Editing an antibody Fv against a Natrialba thioesterase superfamily protein

Our target is a thioesterase superfamily protein from Natrialba: MSFTRTWTVRFSDTDPFGIAHYPRLIEAIHETSELFLESIGWPLWDLIDVHEIGIPLVSMNFDFTGQVSGGDEVDIRLQTTVGDSSLRFHYRAVHDGTIVFEGTEHRVCVPVNGASSISVPDEFRRALESAAR

Our starting antibody, numbered sequentially along each chain, is: VH: EVQLQQSGAELVRPGSSVKISCKGSGYTFTDYFMNWVKQRPGQGLEWIGQINPRYGIINYNGKFKGKATLTADKSSSTAYMQLSSLTSEDSAVYFCASRRSRKEPGMQFWGQGTSVTVSS VL: DIVLTQSPASLTVSLGQRATISCRASESVKRLGYNEMHWYQQKPGQPPKLLIYRASTLQSGIPARFSGSGSRTDFTLTINPVEADDVATYYCQQSAQYPWTFGGGTKLEIK

The predicted pose of the binder on its target:
Amino acid sequence: MSFTRTWTVRFSDTDPFGIAHYPRLIEAIHETSELFLESIGWPLWDLIDVHEIGIPLVSMNFDFTGQVSGGDEVDIRLQTTVGDSSLRFHYRAVHDGTIVFEGTEHRVCVPVNGASSISVPDEFRRALESAAR
Amino acid sequence: EVQLQQSGAELVRPGSSVKISCKGSGYTFTDYFMNWVKQRPGQGLEWIGQINPRYGIINYNGKFKGKATLTADKSSSTAYMQLSSLTSEDSAVYFCASRRSRKEPGMQFWGQGTSVTVSS
Amino acid sequence: DIVLTQSPASLTVSLGQRATISCRASESVKRLGYNEMHWYQQKPGQPPKLLIYRASTLQSGIPARFSGSGSRTDFTLTINPVEADDVATYYCQQSAQYPWTFGGGTKLEIK
């Protein structure tokens, strides 16, 4: 099972020609990850403030293959793959049946204020993997 | 009633090791981070490190890396600190202290302290 | 490391008066909108006792005559009015950055 949300392109997301520019696409990707984590009972705030665990971004690779304009509605799908200490968030964004972007974020599980990665905690792993099915 | 009960005073030789226990009761042990604090006679407080007993995550004060080893046993609600290669500088009272989370970041519950005396 | 400097090192006040203790951090302890500065009371032969967390939030069970204020680098613990039970050493402590550090302490005595 995958997580899906709709992102509406706002005036503030566009360049002078009314086309969504790449920093706003990156923001929409990040917002989608936050909504996903909230939907599985692990909102990013609690991950940090209660569990004192972070999932910082290590790398990302995205292909931007379509343009979207102010007012367009973009469906963004997120799927996860969970390694020992790593999380991969796979994204596919569609507008009017056309892929707008797709790609992957690579994140690692670390203690807040720590330097070294740790194994993904069992409770968090179970939540991530249950949502992926 | 919340209680952190520490093991008794230790009189030890230089170069030896000691393991101090801290047993928590009256609260959910795995919901709190266990901290360890050193106080030399007539001096202030020094943070040694903390362990998250639910996940086994440990953060050390770099000054105590290699000196202190923190562990926790969830089934007995007991945290441990081992001090190795003892010198006179390790003579102190050692406290365990529980902290809830970043939302309530103070060390709320404290053990009675364990006196360690390293005699030459 | 964040160094916490408390002043004064010792303080003598009369019963019923105000006591003010300062803690200055070598760099800001404000993180995510919260000042990560905490205050403890320690009486001889006892463990420290949490009074105030996040600069100004009174810990449950602590009398309202204790209060905290300040932001970023400059923090104050106020005891008003001072009572006989308040004879102790007071410590500030930051949890903004590892390693967590304590101030050197302020000894409060009553005339």

Every structure and every effect on binding described here is a computed prediction, not a measurement.

1. We begin with two heavy-chain edits, R to G at position 54 and K to R at position 103. The starting design, our first template, has no reliable placement on the target, so we cannot say what the old residues touch. By prediction, this mutant should bind less tightly than the template. Its placement is uncertain too, leaving no contacts to explain the result, and we keep the template.

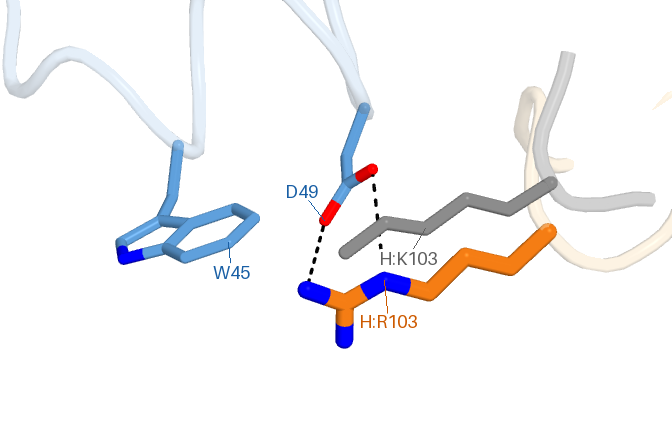
Heavy-chain K to R at position 103, with the old binder laid onto the new pose, the old side chain gray, the new one orange, and target W45 and D49 blue. Only one of the repeated predictions is pictured each time, with dashes for its possible hydrogen bonds; a bond that most other predictions lack is treated as absent in the text.

2. Next come heavy-chain Y to S at position 55 and R to S at position 102, again with the old contacts unknown. Predicted affinity after these edits is reduced. The antibody still finds no dependable position, so the cause is open and the template stays.

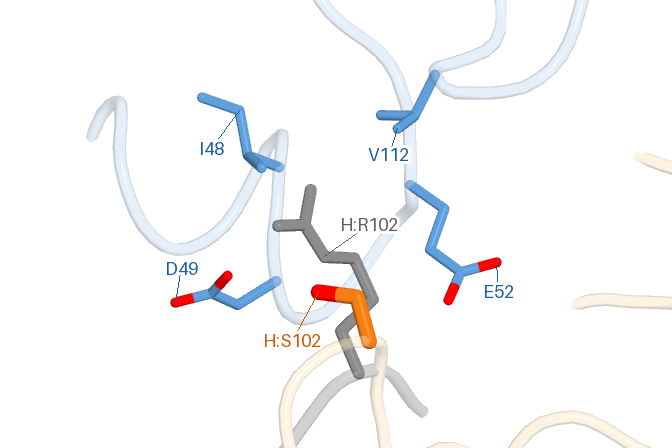
Heavy-chain R to S at position 102, with target I48, D49, E52 and V112.

3. Now take heavy-chain Y to L at position 55 and light-chain R to Y at position 31, neither with known contacts. Per the model, the pair probably boosts affinity greatly, and this becomes the template. We now have a defined interface. Heavy-chain L55 nestles against target W42, H51 and P121, while light-chain Y31 lies against target V112 and N113 and hydrogen-bonds to the latter. Leucine plausibly suits that cluster of rings, though either edit could drive the gain.

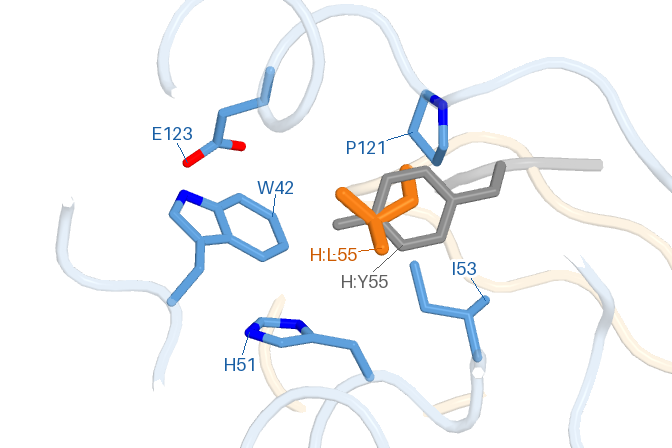
Heavy-chain Y to L at position 55, with target W42, H51 and P121.

4. This mutant has heavy-chain E to Q at position 104, where there is no lasting contact, and light-chain Y to F at position 98, which rests on target N113. The predicted outcome against the template is a gain, so both edits go forward. Their own contacts are unchanged, but heavy-chain K103 gains a salt bridge to target D46, and heavy-chain S101 now meets target V50 and hydrogen-bonds to the D49 backbone. Removing a negative charge may help this loop approach an acidic surface.

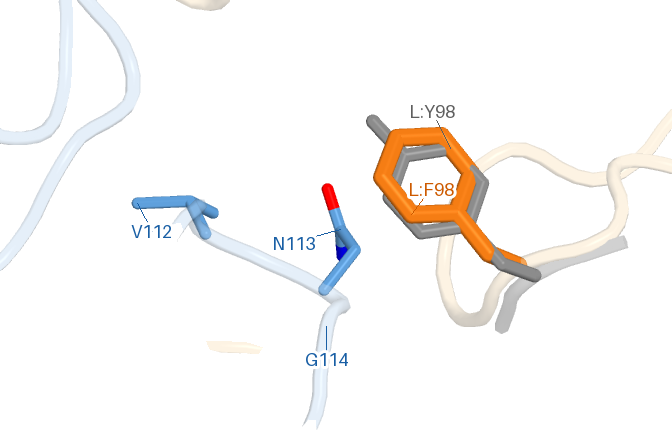
Light-chain Y to F at position 98, with target V112, N113 and G114.

5. Consider heavy-chain L to Q at position 55 and light-chain A to G at position 96. The leucine touches target W42, H51 and P121, and the alanine's backbone hydrogen-bonds to target N113. Following these edits, the antibody is expected to bind far less tightly, so we drop them. Glycine keeps the backbone bond. Glutamine retains P121 and hydrogen-bonds to H51 but leaves W42, while heavy-chain I57 loses target P121 and heavy-chain S101 loses its bond to target D49. A polar bond seems a poor trade for hydrophobic packing here.

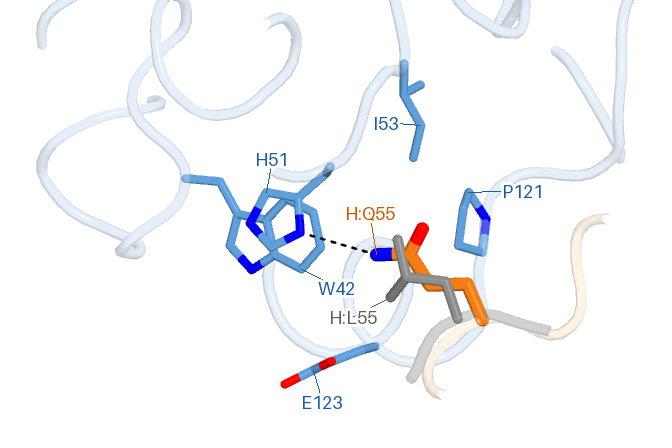
Heavy-chain L to Q at position 55, with target W42, H51 and P121.

6. Here we have heavy-chain R to S at position 54 and L to P at position 55, plus light-chain S to K at position 95. On the target, the arginine pairs with E123, the leucine sits in the W42 patch, and the old serine grazes N113. The edits render the antibody far less potent at binding, by prediction, and the template stands. No reliable placement survives. Losing a salt bridge, constraining the backbone with proline or crowding in a lysine could each contribute.

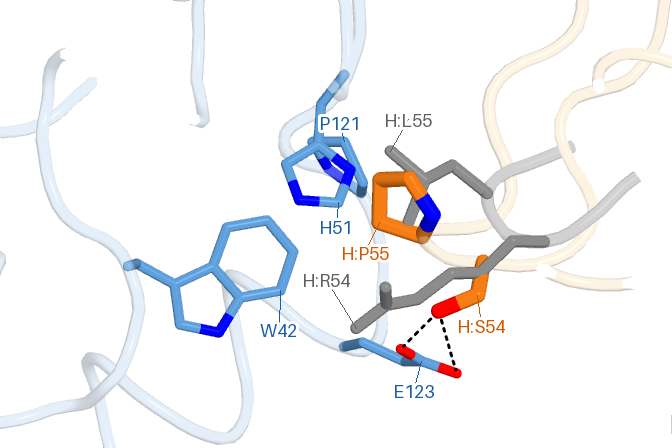
Heavy-chain L to P at position 55 and R to S at position 54, with target W42, H51, P121 and E123.

7. We turn to heavy-chain N to T at position 52 and N to F at position 59, whose asparagines only brush target H51 and P111, respectively. In the model, this mutant should bind less tightly than the template, which we retain. The phenylalanine settles onto P111, but the threonine holds no contact and heavy-chain I57 loses target P121. Light-chain Y31 trades its hold on target N113 for a bond to the V112 backbone. Those losses may outweigh the new packing.

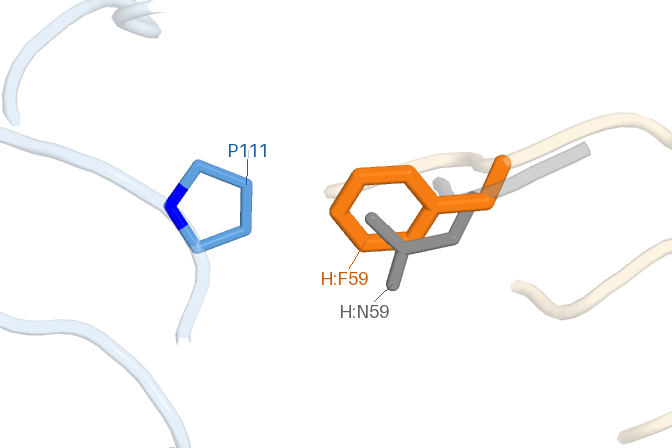
Heavy-chain N to F at position 59, with target P111.

8. Now we change heavy-chain F to N at position 33 and L to R at position 55. The phenylalanine leans on target E52, and the leucine on the target's W42 patch. Computed affinity after these edits is sharply reduced, and we discard them. The mutant cannot be placed reliably, perhaps because both hydrophobic side chains give way to strongly polar ones.

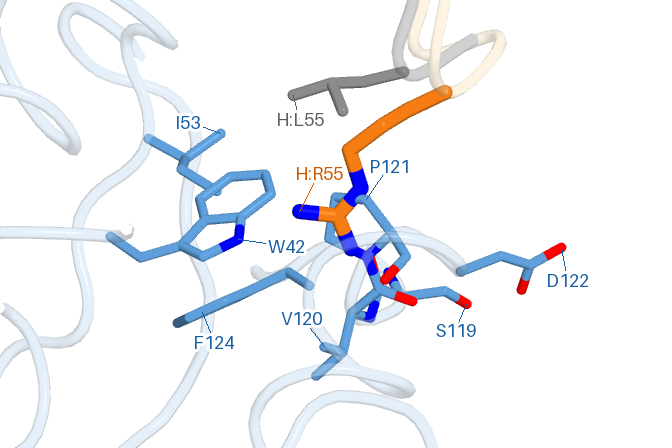
Heavy-chain L to R at position 55, laid onto the earlier design's pose, with target W42, I53, P121 and their neighbours.

9. This mutant combines heavy-chain S to N at position 101 and Q to R at position 108 with light-chain W to Y at position 100. The serine touches target V50 and bonds to the D49 backbone, the glutamine has no stable partner, and the tryptophan skims target N113. Per the model, the combination probably boosts affinity, giving us a new template. Asparagine keeps V50 without the hydrogen bond, and the other two add no contact. The contacts don't explain this gain, though extra positive charge might suit the acidic target.

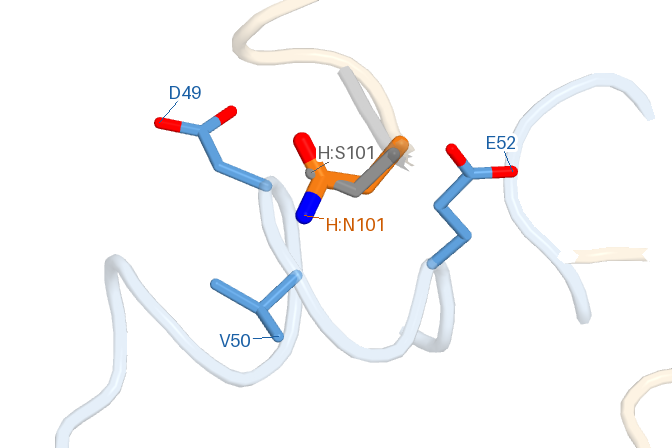
Heavy-chain S to N at position 101, with target D49, V50 and E52.

10. Next are heavy-chain R to K at position 54, which pairs with target E123, and N to S at position 101, which touches target V50. Compared with the template, the predicted outcome is a loss, so neither stays. Lysine preserves the salt bridge and adds target H51, while serine regains the bond to target D49 but lets go of V50. Asparagine may fit better, or arginine may pair better, and this mutant cannot tell us which.

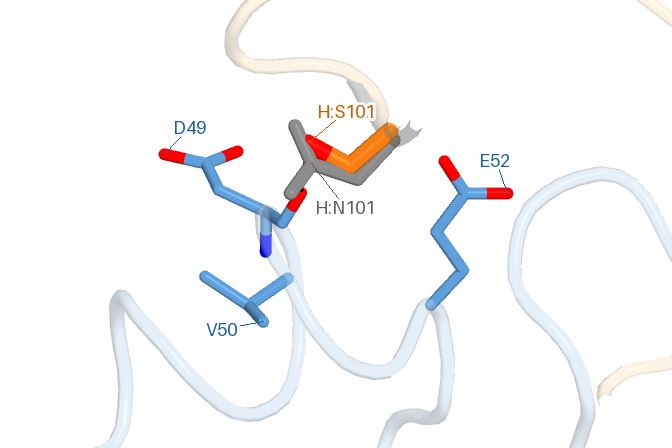
Heavy-chain N to S at position 101, with target D49, V50 and E52.

11. Take heavy-chain R to Y at position 102 and light-chain F to E at position 98. The arginine lies against target D49 and E52, bonds to both through its backbone, and forms a salt bridge with D49. The phenylalanine rests on target N113, their backbones hydrogen-bonded. Following these edits, the antibody is predicted to bind much less tightly, and we keep the template. Its position becomes uncertain, possibly because removing a positive charge and adding a negative one both work against an acidic site.

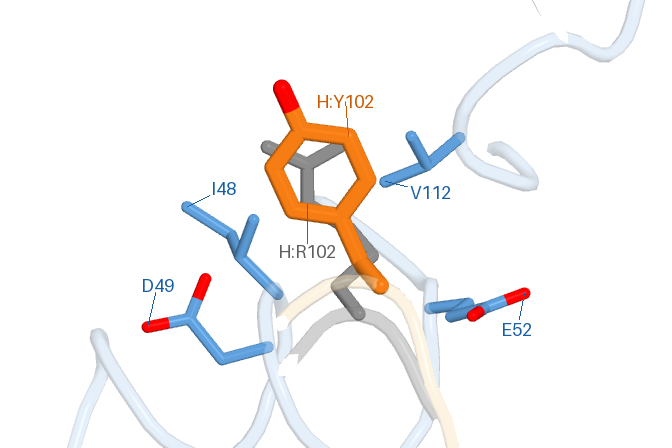
Heavy-chain R to Y at position 102, with target I48, D49, E52 and V112.

12. Here the edits are heavy-chain N to L at position 52, which grazes target H51, and light-chain S to Y at position 95, whose backbone now bonds to target N113. They render the modelled antibody less potent at binding, so we set them aside. Both contacts persist, while packing against N113 passes from light-chain Y31 to light-chain Y100. These contacts offer no clear explanation.

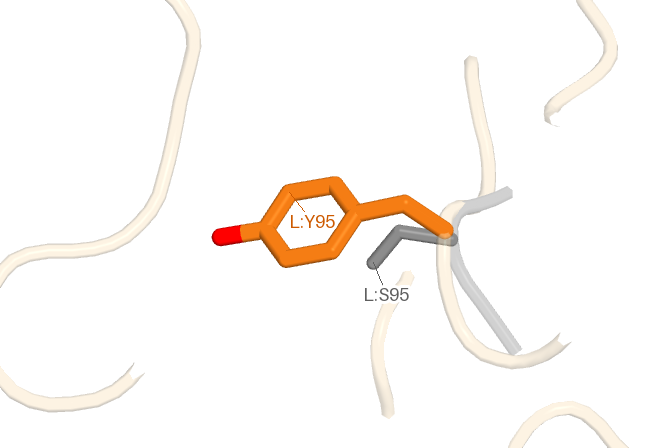
Light-chain S to Y at position 95, with no target residue near enough to be drawn.

13. Now come heavy-chain N to K at position 101 and K to F at position 103. Both old residues touch target V50, and the old lysine also meets target D49 and forms a salt bridge with D46. By prediction, this mutant should bind far less tightly than the template, which stays. It has no trustworthy placement. A likely lesson is that a charge moved along the loop cannot stand in for one that reaches D46.

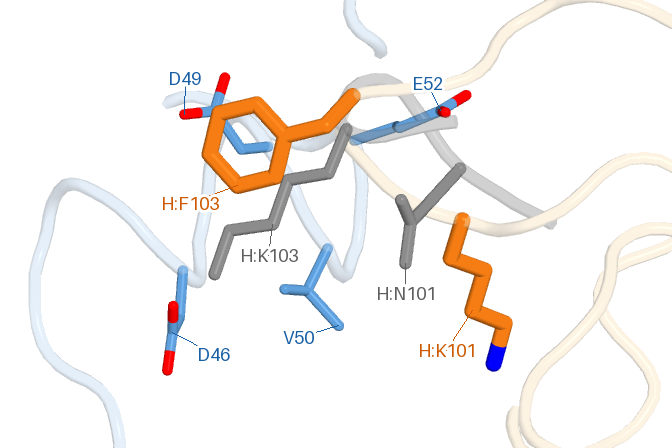
Heavy-chain K to F at position 103 and N to K at position 101, laid onto the earlier design's pose, with target D46, D49, V50 and E52.

14. This mutant carries heavy-chain R to K at position 99 and N to S at position 101, with light-chain Y to G at position 31. On the target, the arginine pairs with E52, the asparagine touches V50, and the tyrosine covers V112 and N113, bonding to the latter's backbone. Predicted affinity after these edits is reduced, and the template holds. Lysine keeps the salt bridge, and serine keeps V50 and bonds to the target's D49 backbone. Glycine makes no lasting contact, so the missing tyrosine is our likeliest suspect.

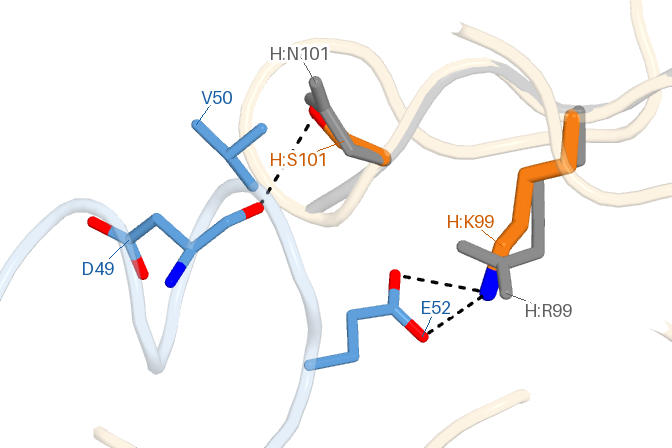
Heavy-chain N to S at position 101 and R to K at position 99, with target D49, V50 and E52.

15. Consider light-chain K to Y at position 30, which has no stable partner, and Y to F at position 100, which skims target N113. The computed outcome relative to the template is a gain, and we carry both forward. Light-chain Y30 remains unengaged, while light-chain F100 presses against N113 and light-chain Y31 gives up that packing. Shedding the hydroxyl may let the ring sit better, but mutant 12 shows a similar exchange with the opposite outcome, so contacts alone don't settle it.

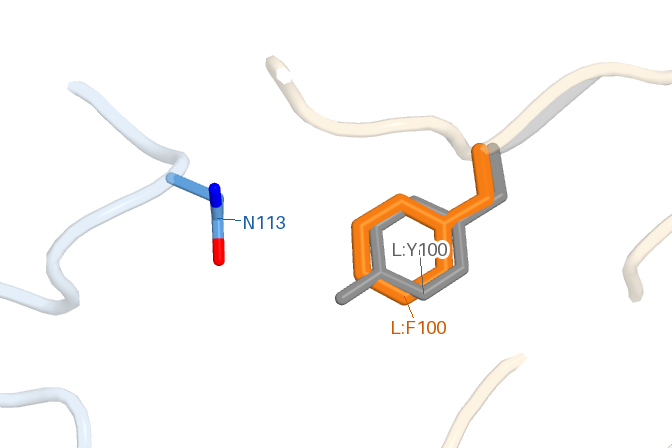
Light-chain Y to F at position 100, with target N113.

16. We move to heavy-chain K to L at position 103 and light-chain F to W at position 98. The lysine pairs with target D46 and lies along D49 and V50, while the phenylalanine touches target P111 and N113 and shares a backbone bond with N113. Following these edits, the antibody is expected to bind less tightly, so the template remains. Leucine retains only D49, tryptophan retains only its packing against N113, and light-chain F100 loses that residue. Lost charge pairing and an oversized ring may both matter.

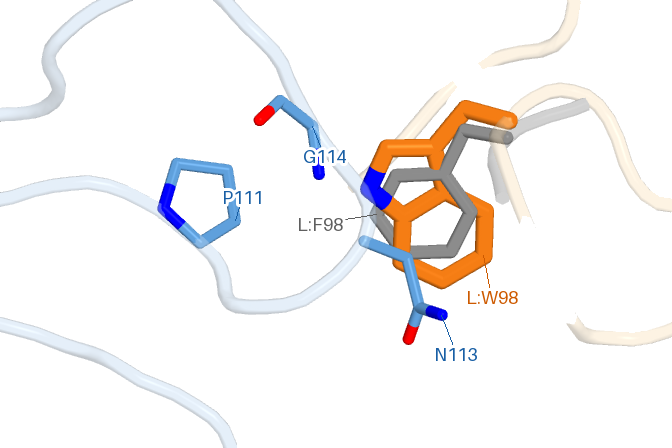
Light-chain F to W at position 98, with target P111, N113 and G114.

17. Now take heavy-chain L to F at position 55, which touches target W42, H51 and P121, and light-chain F to L at position 98, which holds target P111 and N113. The edits are predicted to render the antibody less potent at binding, and we keep the template. Light-chain L98 preserves the old contacts. Heavy-chain F55 keeps its partners and adds target I53 and E123, but heavy-chain I57 loses target P121. The larger ring may displace its neighbour, or the light-chain leucine may fill its space less well.

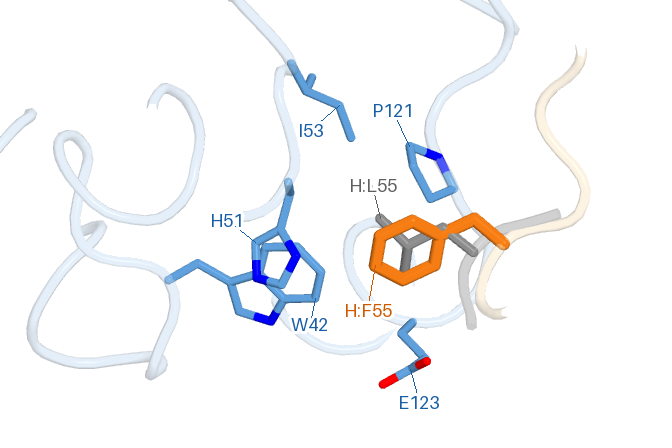
Heavy-chain L to F at position 55, with target W42, H51, I53, P121 and E123.

Our best design is therefore mutant 15, which has a confidently modelled interface and is predicted to bind far better than the start. It accumulates heavy-chain L55, N101, Q104 and R108, and light-chain Y30, Y31, F98 and F100.

Its sequence is: VH: EVQLQQSGAELVRPGSSVKISCKGSGYTFTDYFMNWVKQRPGQGLEWIGQINPRLGIINYNGKFKGKATLTADKSSSTAYMQLSSLTSEDSAVYFCASRRNRKQPGMRFWGQGTSVTVSS VL: DIVLTQSPASLTVSLGQRATISCRASESVYYLGYNEMHWYQQKPGQPPKLLIYRASTLQSGIPARFSGSGSRTDFTLTINPVEADDVATYYCQQSAQFPFTFGGGTKLEIK

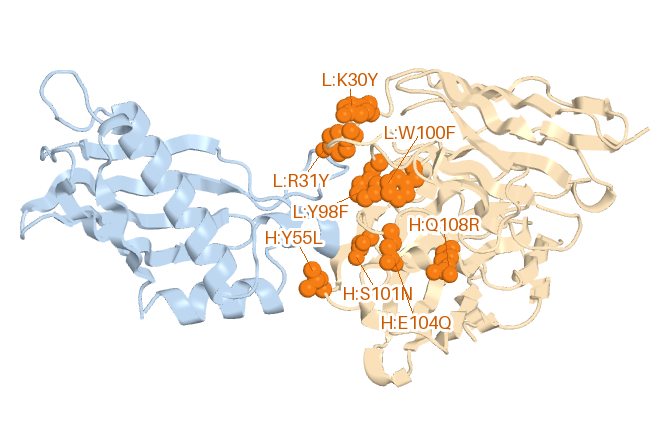
The final complex, with the target pale blue, the binder pale orange, and side chains that differ from the start as orange spheres.

So what does this target want? At its acidic stretch, the predictions favor well-placed positive charges: heavy-chain R99, R102 and K103 facing target E52, D49 and D46, respectively. Nearby, heavy-chain N101 rests on target V50 and heavy-chain F33 on target E52. At target W42, H51 and P121, they favor a medium-sized hydrophobic side chain, heavy-chain L55, flanked by heavy-chain I57 against target I118 and P121 and heavy-chain R54 paired with target E123. Around the target's P111 to N113 loop, they favor the aromatic rings of light-chain Y31, F98 and F100, with backbone hydrogen bonds from light-chain positions 95, 96 and 98.

Because every mutant combines edits, these preferences remain inferences. With that caution, the predictions favor avoiding polar residues, proline or aromatic rings at heavy-chain 55, uncharged residues at heavy-chain 102 and 103, glycine at light-chain 31, and an acid or a bulkier ring at light-chain 98.